The target is a YlxR domain-containing protein.

Target sequence: MNTIKKTPQRTCVICRTVGSKRGLLRVVRTPEGHVQVDPSGRLSGRGAYLCREGRCLNMALKDNKIEHILKVKISPEDRESLKTAIGEYIKEQAVV

Starting nanobody, numbered sequentially along the chain: QVQLVESGGGLVQAGGSLKVSCAASGRTISNYSVAWFRQAPGKEREFVSGIDYKGRTSYADSVKGRFTISRDNTKNTVSLQMDSLKPEDTAVYYCAAVPGNPGPLSRPEYFAYWGQGTQVTVSS

Folding the sequences together gives this model.
Amino acid sequence: MNTIKKTPQRTCVICRTVGSKRGLLRVVRTPEGHVQVDPSGRLSGRGAYLCREGRCLNMALKDNKIEHILKVKISPEDRESLKTAIGEYIKEQAVV
Amino acid sequence: QVQLVESGGGLVQAGGSLKVSCAASGRTISNYSVAWFRQAPGKEREFVSGIDYKGRTSYADSVKGRFTISRDNTKNTVSLQMDSLKPEDTAVYYCAAVPGNPGPLSRPEYFAYWGQGTQVTVSS
């Protein structure tokens, strides 16, 4: 394969910025129907990618965007868990 | 960014007790779900017990009634009290952590961080 770029690219569902798969945070609907962050990018299920910036991450929690893209209704419990997990990943990003 | 270190393993007679601990550093793990897995030689890694970020616990059937998982957020640790130990409990015990609740804690692929393990050996 003669491509210069070997890393797949994905688009942030909030701001539409194109980035590498590793530069974006994946949110996945698991086969069990739960919505969670997928830090490895290897979990099975339908995924959506987000910039690791706090603005995009916080906006993804609003306005049912993630529900539309993942074709799932997110339970109140999964929404709370997702918010908690996103908060921890934002903190981890601040520690280089 | 979160580092996990298991401790408390050792050699014990059947019927005895041990407590293994998972100490976290780098970040507090109060908003993390934590699980214990174990792996015996020649066998696949298996779920033992988990405690989610809200404190809800779960146990593999093979350890229910004998093992108790607990969380101490002030010490940034999760511990597994193992009573009535049997030779089949012999394994390397690993702790694993992930922010939030990934759903079933029995799935090792859901966890972001892993310790290096502590050996528990139960002699007959």

All structures and binding effects here are computed, not measured, and may be mistaken.

## Variant 1

P99I/R107N/Y110S alters the binder's CDR3. P99 rests against target A85, E88 and Y89, R107 forms a salt bridge with target E32, and Y110 hydrogen-bonds to E32 and touches L43. This form is predicted to grip the target far less tightly than the start. It has no reliable pose, so the cause is unclear.

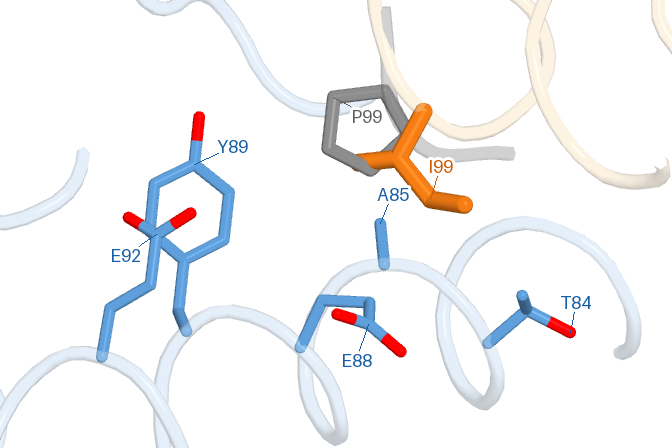
P99I near target A85, E88 and Y89, with the old side chain gray, the new one orange and target residues blue. Only one of the repeated predictions is pictured each time, with dashes for its possible hydrogen bonds; a bond that most other predictions lack is treated as absent in the text.

## Variant 2

R27L/P99V/Y110F changes the same proline and tyrosine, plus CDR1's R27, which touches target K91 and E92 and hydrogen-bonds to the K91 backbone. Predicted affinity decreases sharply from the start. The placement is uncertain. Both variants so far replace P99, whose ring may brace CDR3, but neither isolates it.

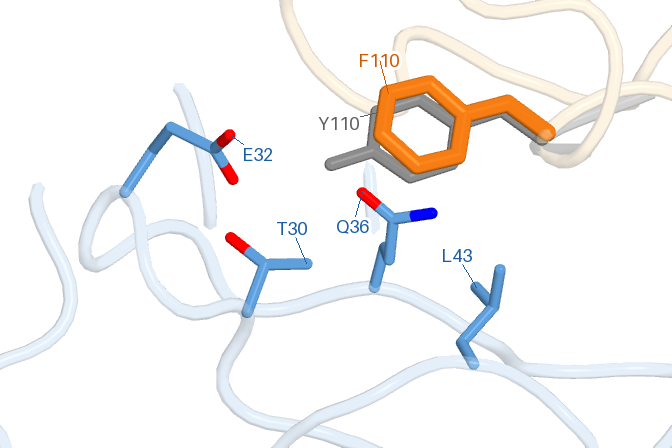
Y110F, overlaid on the earlier pose, near target E32 and L43.

## Variant 3

In Y53L/R56D/E109H, CDR2's Y53 lies on target S81 and T84, R56 pairs with target E77, and CDR3's E109 touches target L43. As a result of these mutations, much predicted affinity is lost. No dependable pose emerges, though an aspartate facing E77 could be repelled.

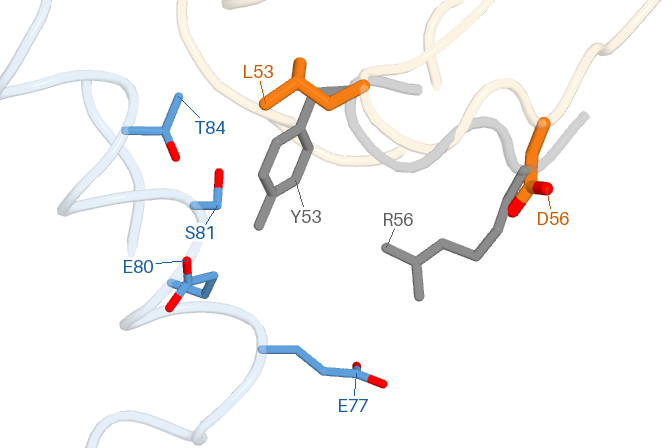
Y53L and R56D near target E77, S81 and T84.

## Variant 4

R27K/Y32T/Y53L changes R27 and Y53 again, along with CDR1's Y32, which lies against target E88 and hydrogen-bonds to E92. This form is expected to hold the target much less tightly, and the starting design stays. Its pose is unresolved, but losing both aromatic rings plausibly removes useful packing.

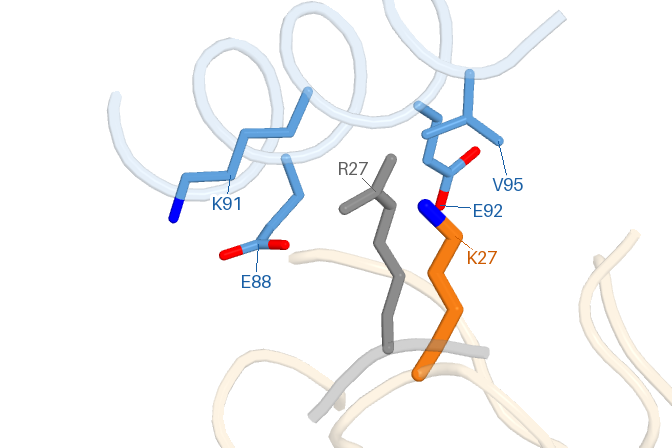
R27K, overlaid on the earlier pose, near target E88, K91 and E92.

## Variant 5

R56L/N101Q/R107L/Y110A replaces the binder's partners for target E77 (R56) and E32 (R107 and Y110), plus CDR3's N101, which makes a backbone hydrogen bond to target S81. Predicted affinity increases over the start, and all four mutations carry forward.

L56 has no steady contact, Q101 only brushes target Q36, V37 and S81, and L107 grazes L43. A110 still rests on L43. Binder P102 now meets target S81, while E109 gains a backbone hydrogen bond to S40 and lies against R42. Removing the tyrosine's bulk may let CDR3 settle closer, though no mutation can be credited alone.

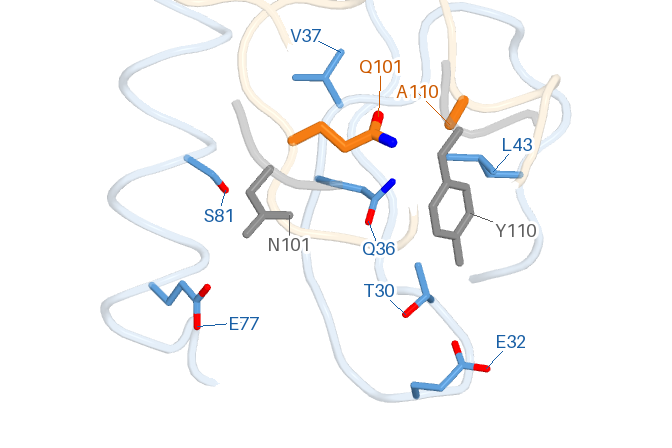
Y110A and N101Q near target Q36, L43 and S81.

## Variant 6

R27Y replaces an arginine that now forms a salt bridge with target E88 while lying against the like-charged K91. Predicted affinity is neither gained nor lost to any clear degree, and R27 stays. Y27 makes no lasting contact. Perhaps the lost attraction and the relieved repulsion roughly cancel.

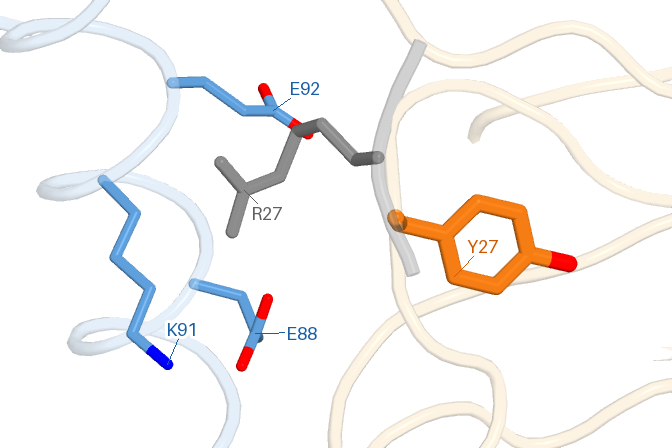
R27Y near target E88, K91 and E92.

## Variant 7

Q101S shortens the CDR3 residue that skims target Q36, V37 and S81. This form is predicted to grip more tightly and becomes the best design so far. S101 restores the backbone hydrogen bond to S81, and binder P102 trades its S81 contact for a backbone hydrogen bond to Q36. A small, unbranched side chain probably helps the loop's backbone reach these partners.

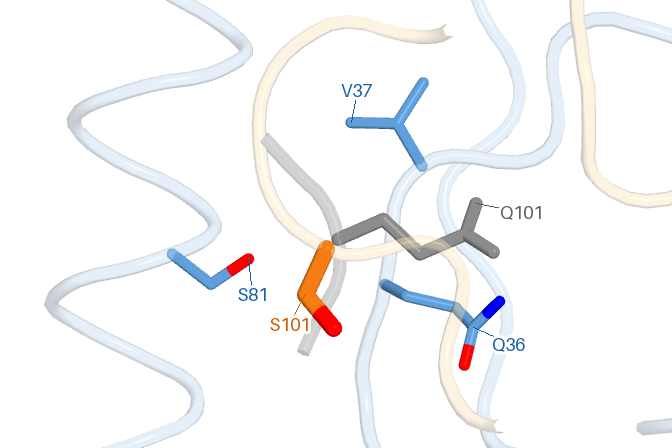
Q101S near target Q36, V37 and S81.

## Variant 8

N31H/Y32R/L107T/Y113V spans two loops. CDR1's N31 touches target T84 and hydrogen-bonds to E88, Y32 and CDR3's Y113 both hydrogen-bond to E92, and L107 grazes L43. Against the best design so far, computed affinity decreases greatly. There is no trustworthy pose, but removing both hydroxyls serving E92 is a plausible cost.

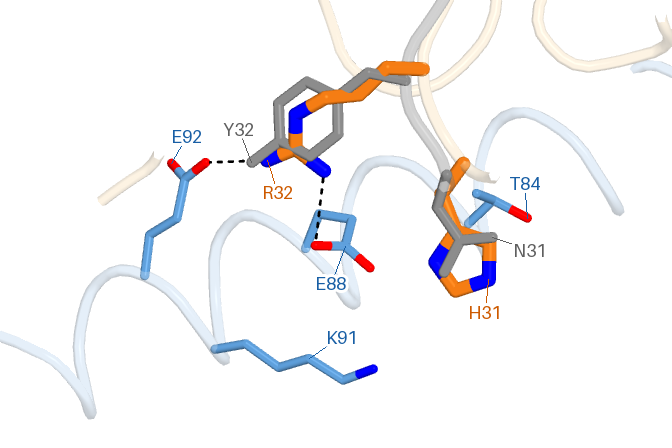
N31H and Y32R near target T84, E88 and E92.

## Variant 9

Y32F/G100T/S101T removes the hydroxyl bonded to target E92 and enlarges two CDR3 residues: G100, which brushes target S81, T84 and A85, and S101, bonded to S81. Predicted affinity is lost, and the set is dropped.

F32 keeps the E88 contact but cannot hydrogen-bond to E92. T100 presses on S81 and T84, T101 bonds to Q36 instead of S81, and binder Y53 loses touch with S81. Despite new contacts elsewhere, the branched threonines may crowd this stretch.

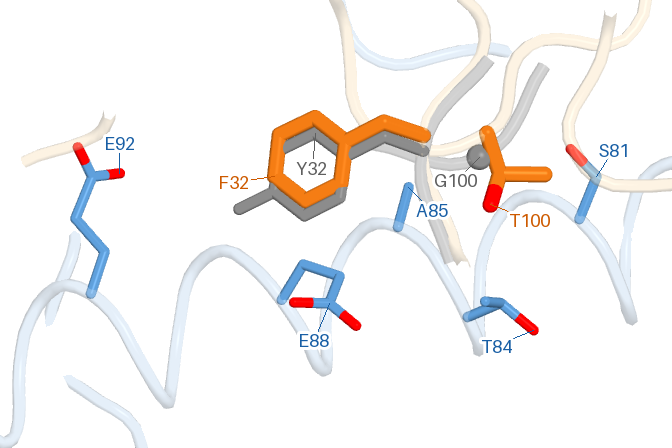
G100T and Y32F near target S81, T84, E88 and E92.

## Variant 10

N31L/Y32F/S101T/A110P changes the binder residues bonded to target E88, E92 and S81, and the alanine on L43. This form is modelled as gripping far less tightly. Its position is uncertain, although neither L31 nor F32 has a side chain that can hydrogen-bond to a glutamate.

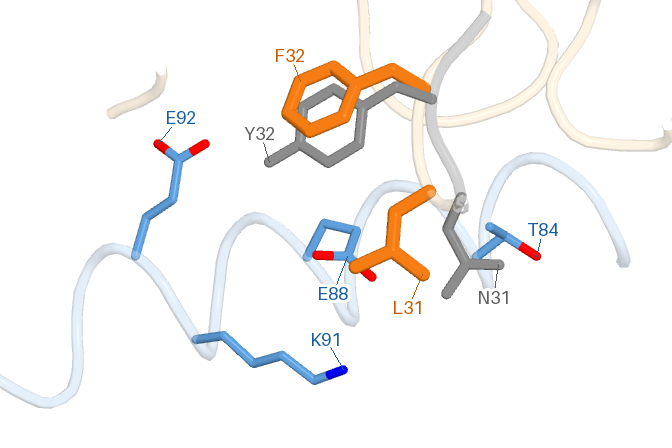
N31L and Y32F, overlaid on the earlier pose, near target E88 and E92.

## Variant 11

V34M/S101N/P104R/A110Y changes CDR1's V34 and CDR3's P104, neither in steady contact, along with S101 at target S81 and A110 at L43. Predicted affinity decreases sharply from the best design so far.

M34 stays out of contact, N101 keeps the S81 bond, R104 grazes target E32 and H34, and Y110 touches L43 and bonds to Q36. These contacts do not explain the loss. Altered loop shape is one possibility.

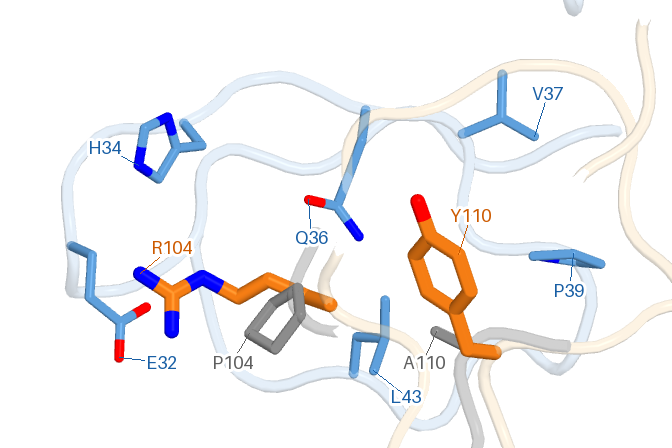
A110Y and P104R near target E32, H34, Q36 and L43.

## Variant 12

N31L/Y53E/L107Q/F111Y replaces N31 at target T84 and E88, Y53 at S81 and T84, and CDR3's L107 and F111, which lightly touch L43 and P39 respectively. A great deal of predicted affinity is lost. No firm pose is found, but E53 would bring negative charge near target E80.

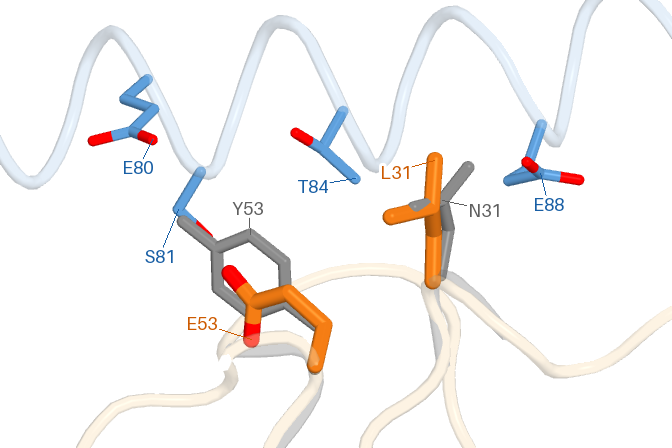
N31L and Y53E, overlaid on the earlier pose, near target E80, T84 and E88.

## Variant 13

S101G/L107M/E109P/Y113F stays within CDR3. S101 and E109 make backbone hydrogen bonds to target S81 and S40, L107 grazes L43, and Y113 bonds to E92. This form is expected to grip less tightly and is not kept.

Both backbone bonds survive, P109 meets L43, M107 still only grazes it, and binder G103 takes over P102's bond to Q36. F113 loses steady contact, and even the unchanged Y32 lets go of E92. Losing these bonds to E92 is a likely cost.

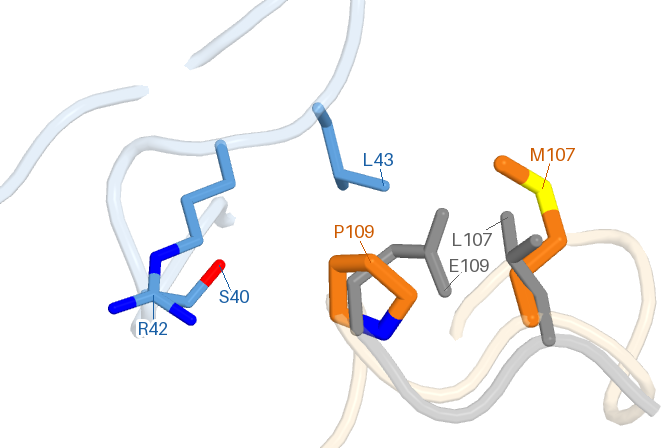
E109P and L107M near target S40, R42 and L43.

## Variant 14

Y32L alone replaces the CDR1 tyrosine that lies on target E88 and bonds to E92. Relative to the best design so far, predicted affinity decreases. L32 keeps neither contact. This isolated mutation suggests that tyrosine matters here, probably because its ring covers E88 while its hydroxyl reaches E92.

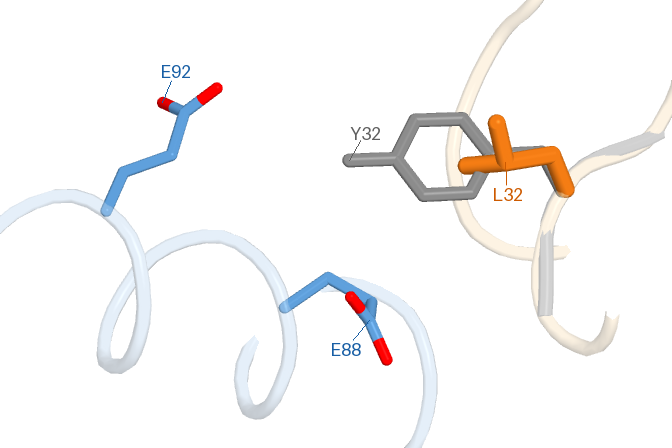
Y32L near target E88 and E92.

## Variant 15

Y32N/Y53L/G100K/Y113N replaces both tyrosines bonded to target E92, the tyrosine on S81 and T84, and the glycine beside A85. Much predicted affinity is lost. The pose is unreliable, but asparagine may be too short to stand in for tyrosine, and lysine too large for the glycine's place.

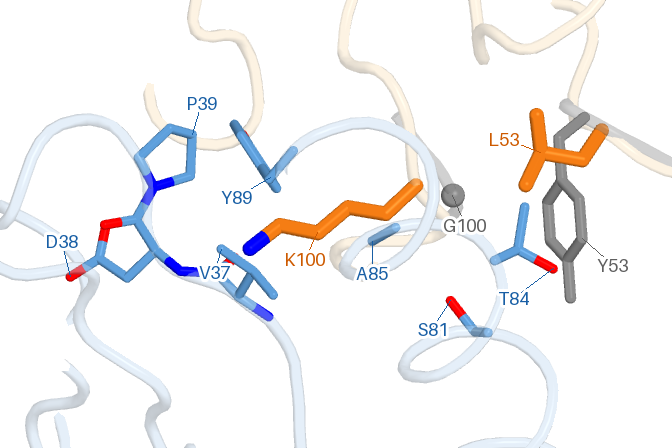
G100K and Y53L, overlaid on the earlier pose, near target S81, T84 and A85.

## Variant 16

L56R/L107R/F111Y restores two starting arginines and adds a hydroxyl to F111. Beforehand, L56 has no steady contact, while L107 and F111 skim target L43 and P39. This form is predicted to grip more tightly and becomes the best design so far.

R56 regains its salt bridge with E77. R107 only brushes target T30, E32, Q36 and L43, and Y111 still skims P39. Charge pairing is the likeliest explanation, though it is not isolated. The leucines may simply have been passengers in variant 5.

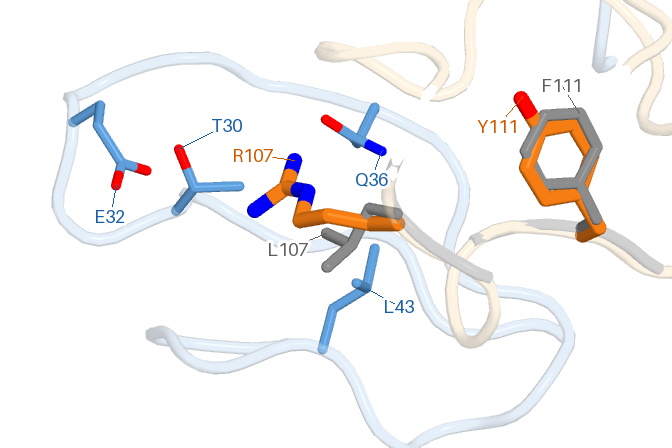
L107R and F111Y near target T30, E32, Q36 and L43.

## Variant 17

Y32R/G100W/E109N changes Y32 at target E88 and E92, G100 beside S81, T84 and A85, and E109 at S40 and R42. Computed affinity decreases greatly from the best design so far. No convincing pose results. Tryptophan may not fit against the target helix, and the useful Y32 is gone too.

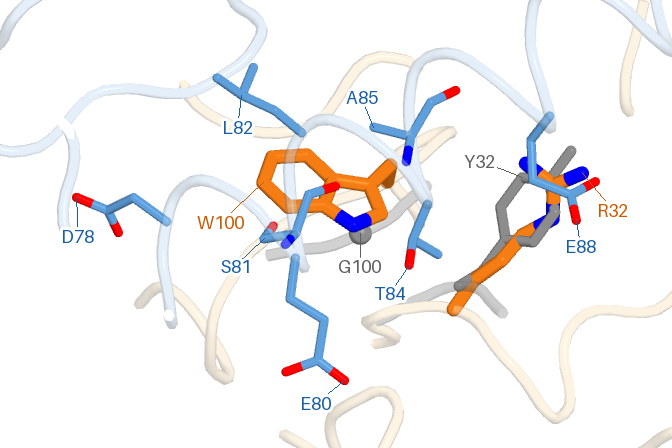
G100W and Y32R, overlaid on the earlier pose, near target S81, T84, A85 and E88.

## Variant 18

Y53N/V98Q/S101N/A110S replaces Y53 on target S81 and T84, CDR3's V98 on P39, S101 at S81, and A110 on L43. Predicted affinity is lost by a wide margin.

Q98 and N101 preserve their contacts, but N53 has no steady partner and S110 exchanges L43 for a hydrogen bond to Q36. The binder's Y32 and P102 also lose their bonds to E92 and Q36. Reduced packing may loosen the whole interface.

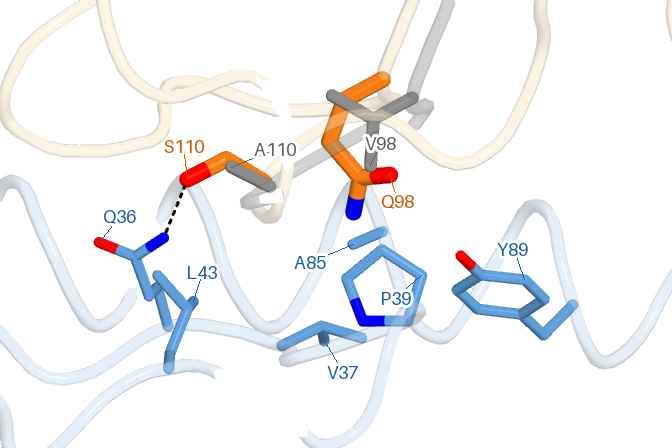
V98Q and A110S near target Q36, P39 and L43.

## What the predictions favor

The best design overall is variant 16, which differs from the start by N101S/Y110A/F111Y. It is predicted to bind far better than the start, with moderate confidence in its modelled interface.

Final sequence: QVQLVESGGGLVQAGGSLKVSCAASGRTISNYSVAWFRQAPGKEREFVSGIDYKGRTSYADSVKGRFTISRDNTKNTVSLQMDSLKPEDTAVYYCAAVPGSPGPLSRPEAYAYWGQGTQVTVSS

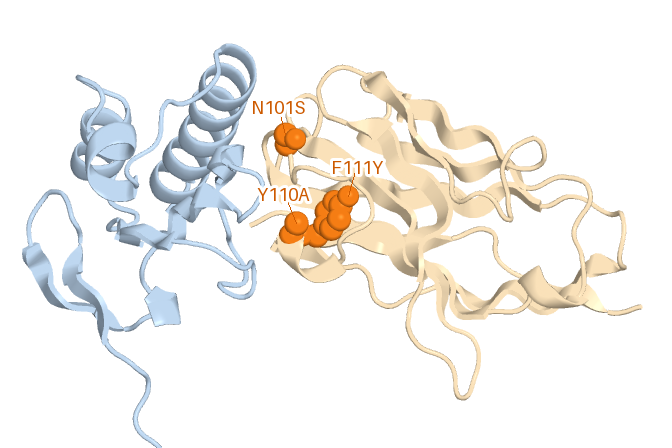
The final complex, with the target pale blue, the binder pale orange and side chains that differ from the start as orange spheres.

Along the target's acidic helix, the predictions favor hydrogen-bond donors and aromatic rings: binder N31 at E88, Y32 and Y113 at E92, and Y53 on S81 and T84. Positive K54 and R56 complement target E80 and E77. Y32 has the most direct support, whereas R27 can become tyrosine with little predicted effect.

In CDR3, they favor compact residues and backbone hydrogen bonds. Binder P99 rests on target A85, E88 and Y89, V98 and A112 on P39, and A110 on L43, while S101, P102 and E109 make backbone bonds to S81, Q36 and S40. Serine outperforms glutamine at 101 in a direct comparison.

The predictions argue against removing the tyrosines at 32, 53 and 113, replacing P99, enlarging G100, or placing acidic residues opposite target E77 and E80. Apart from Y32, these warnings rest on combined mutations and remain tentative.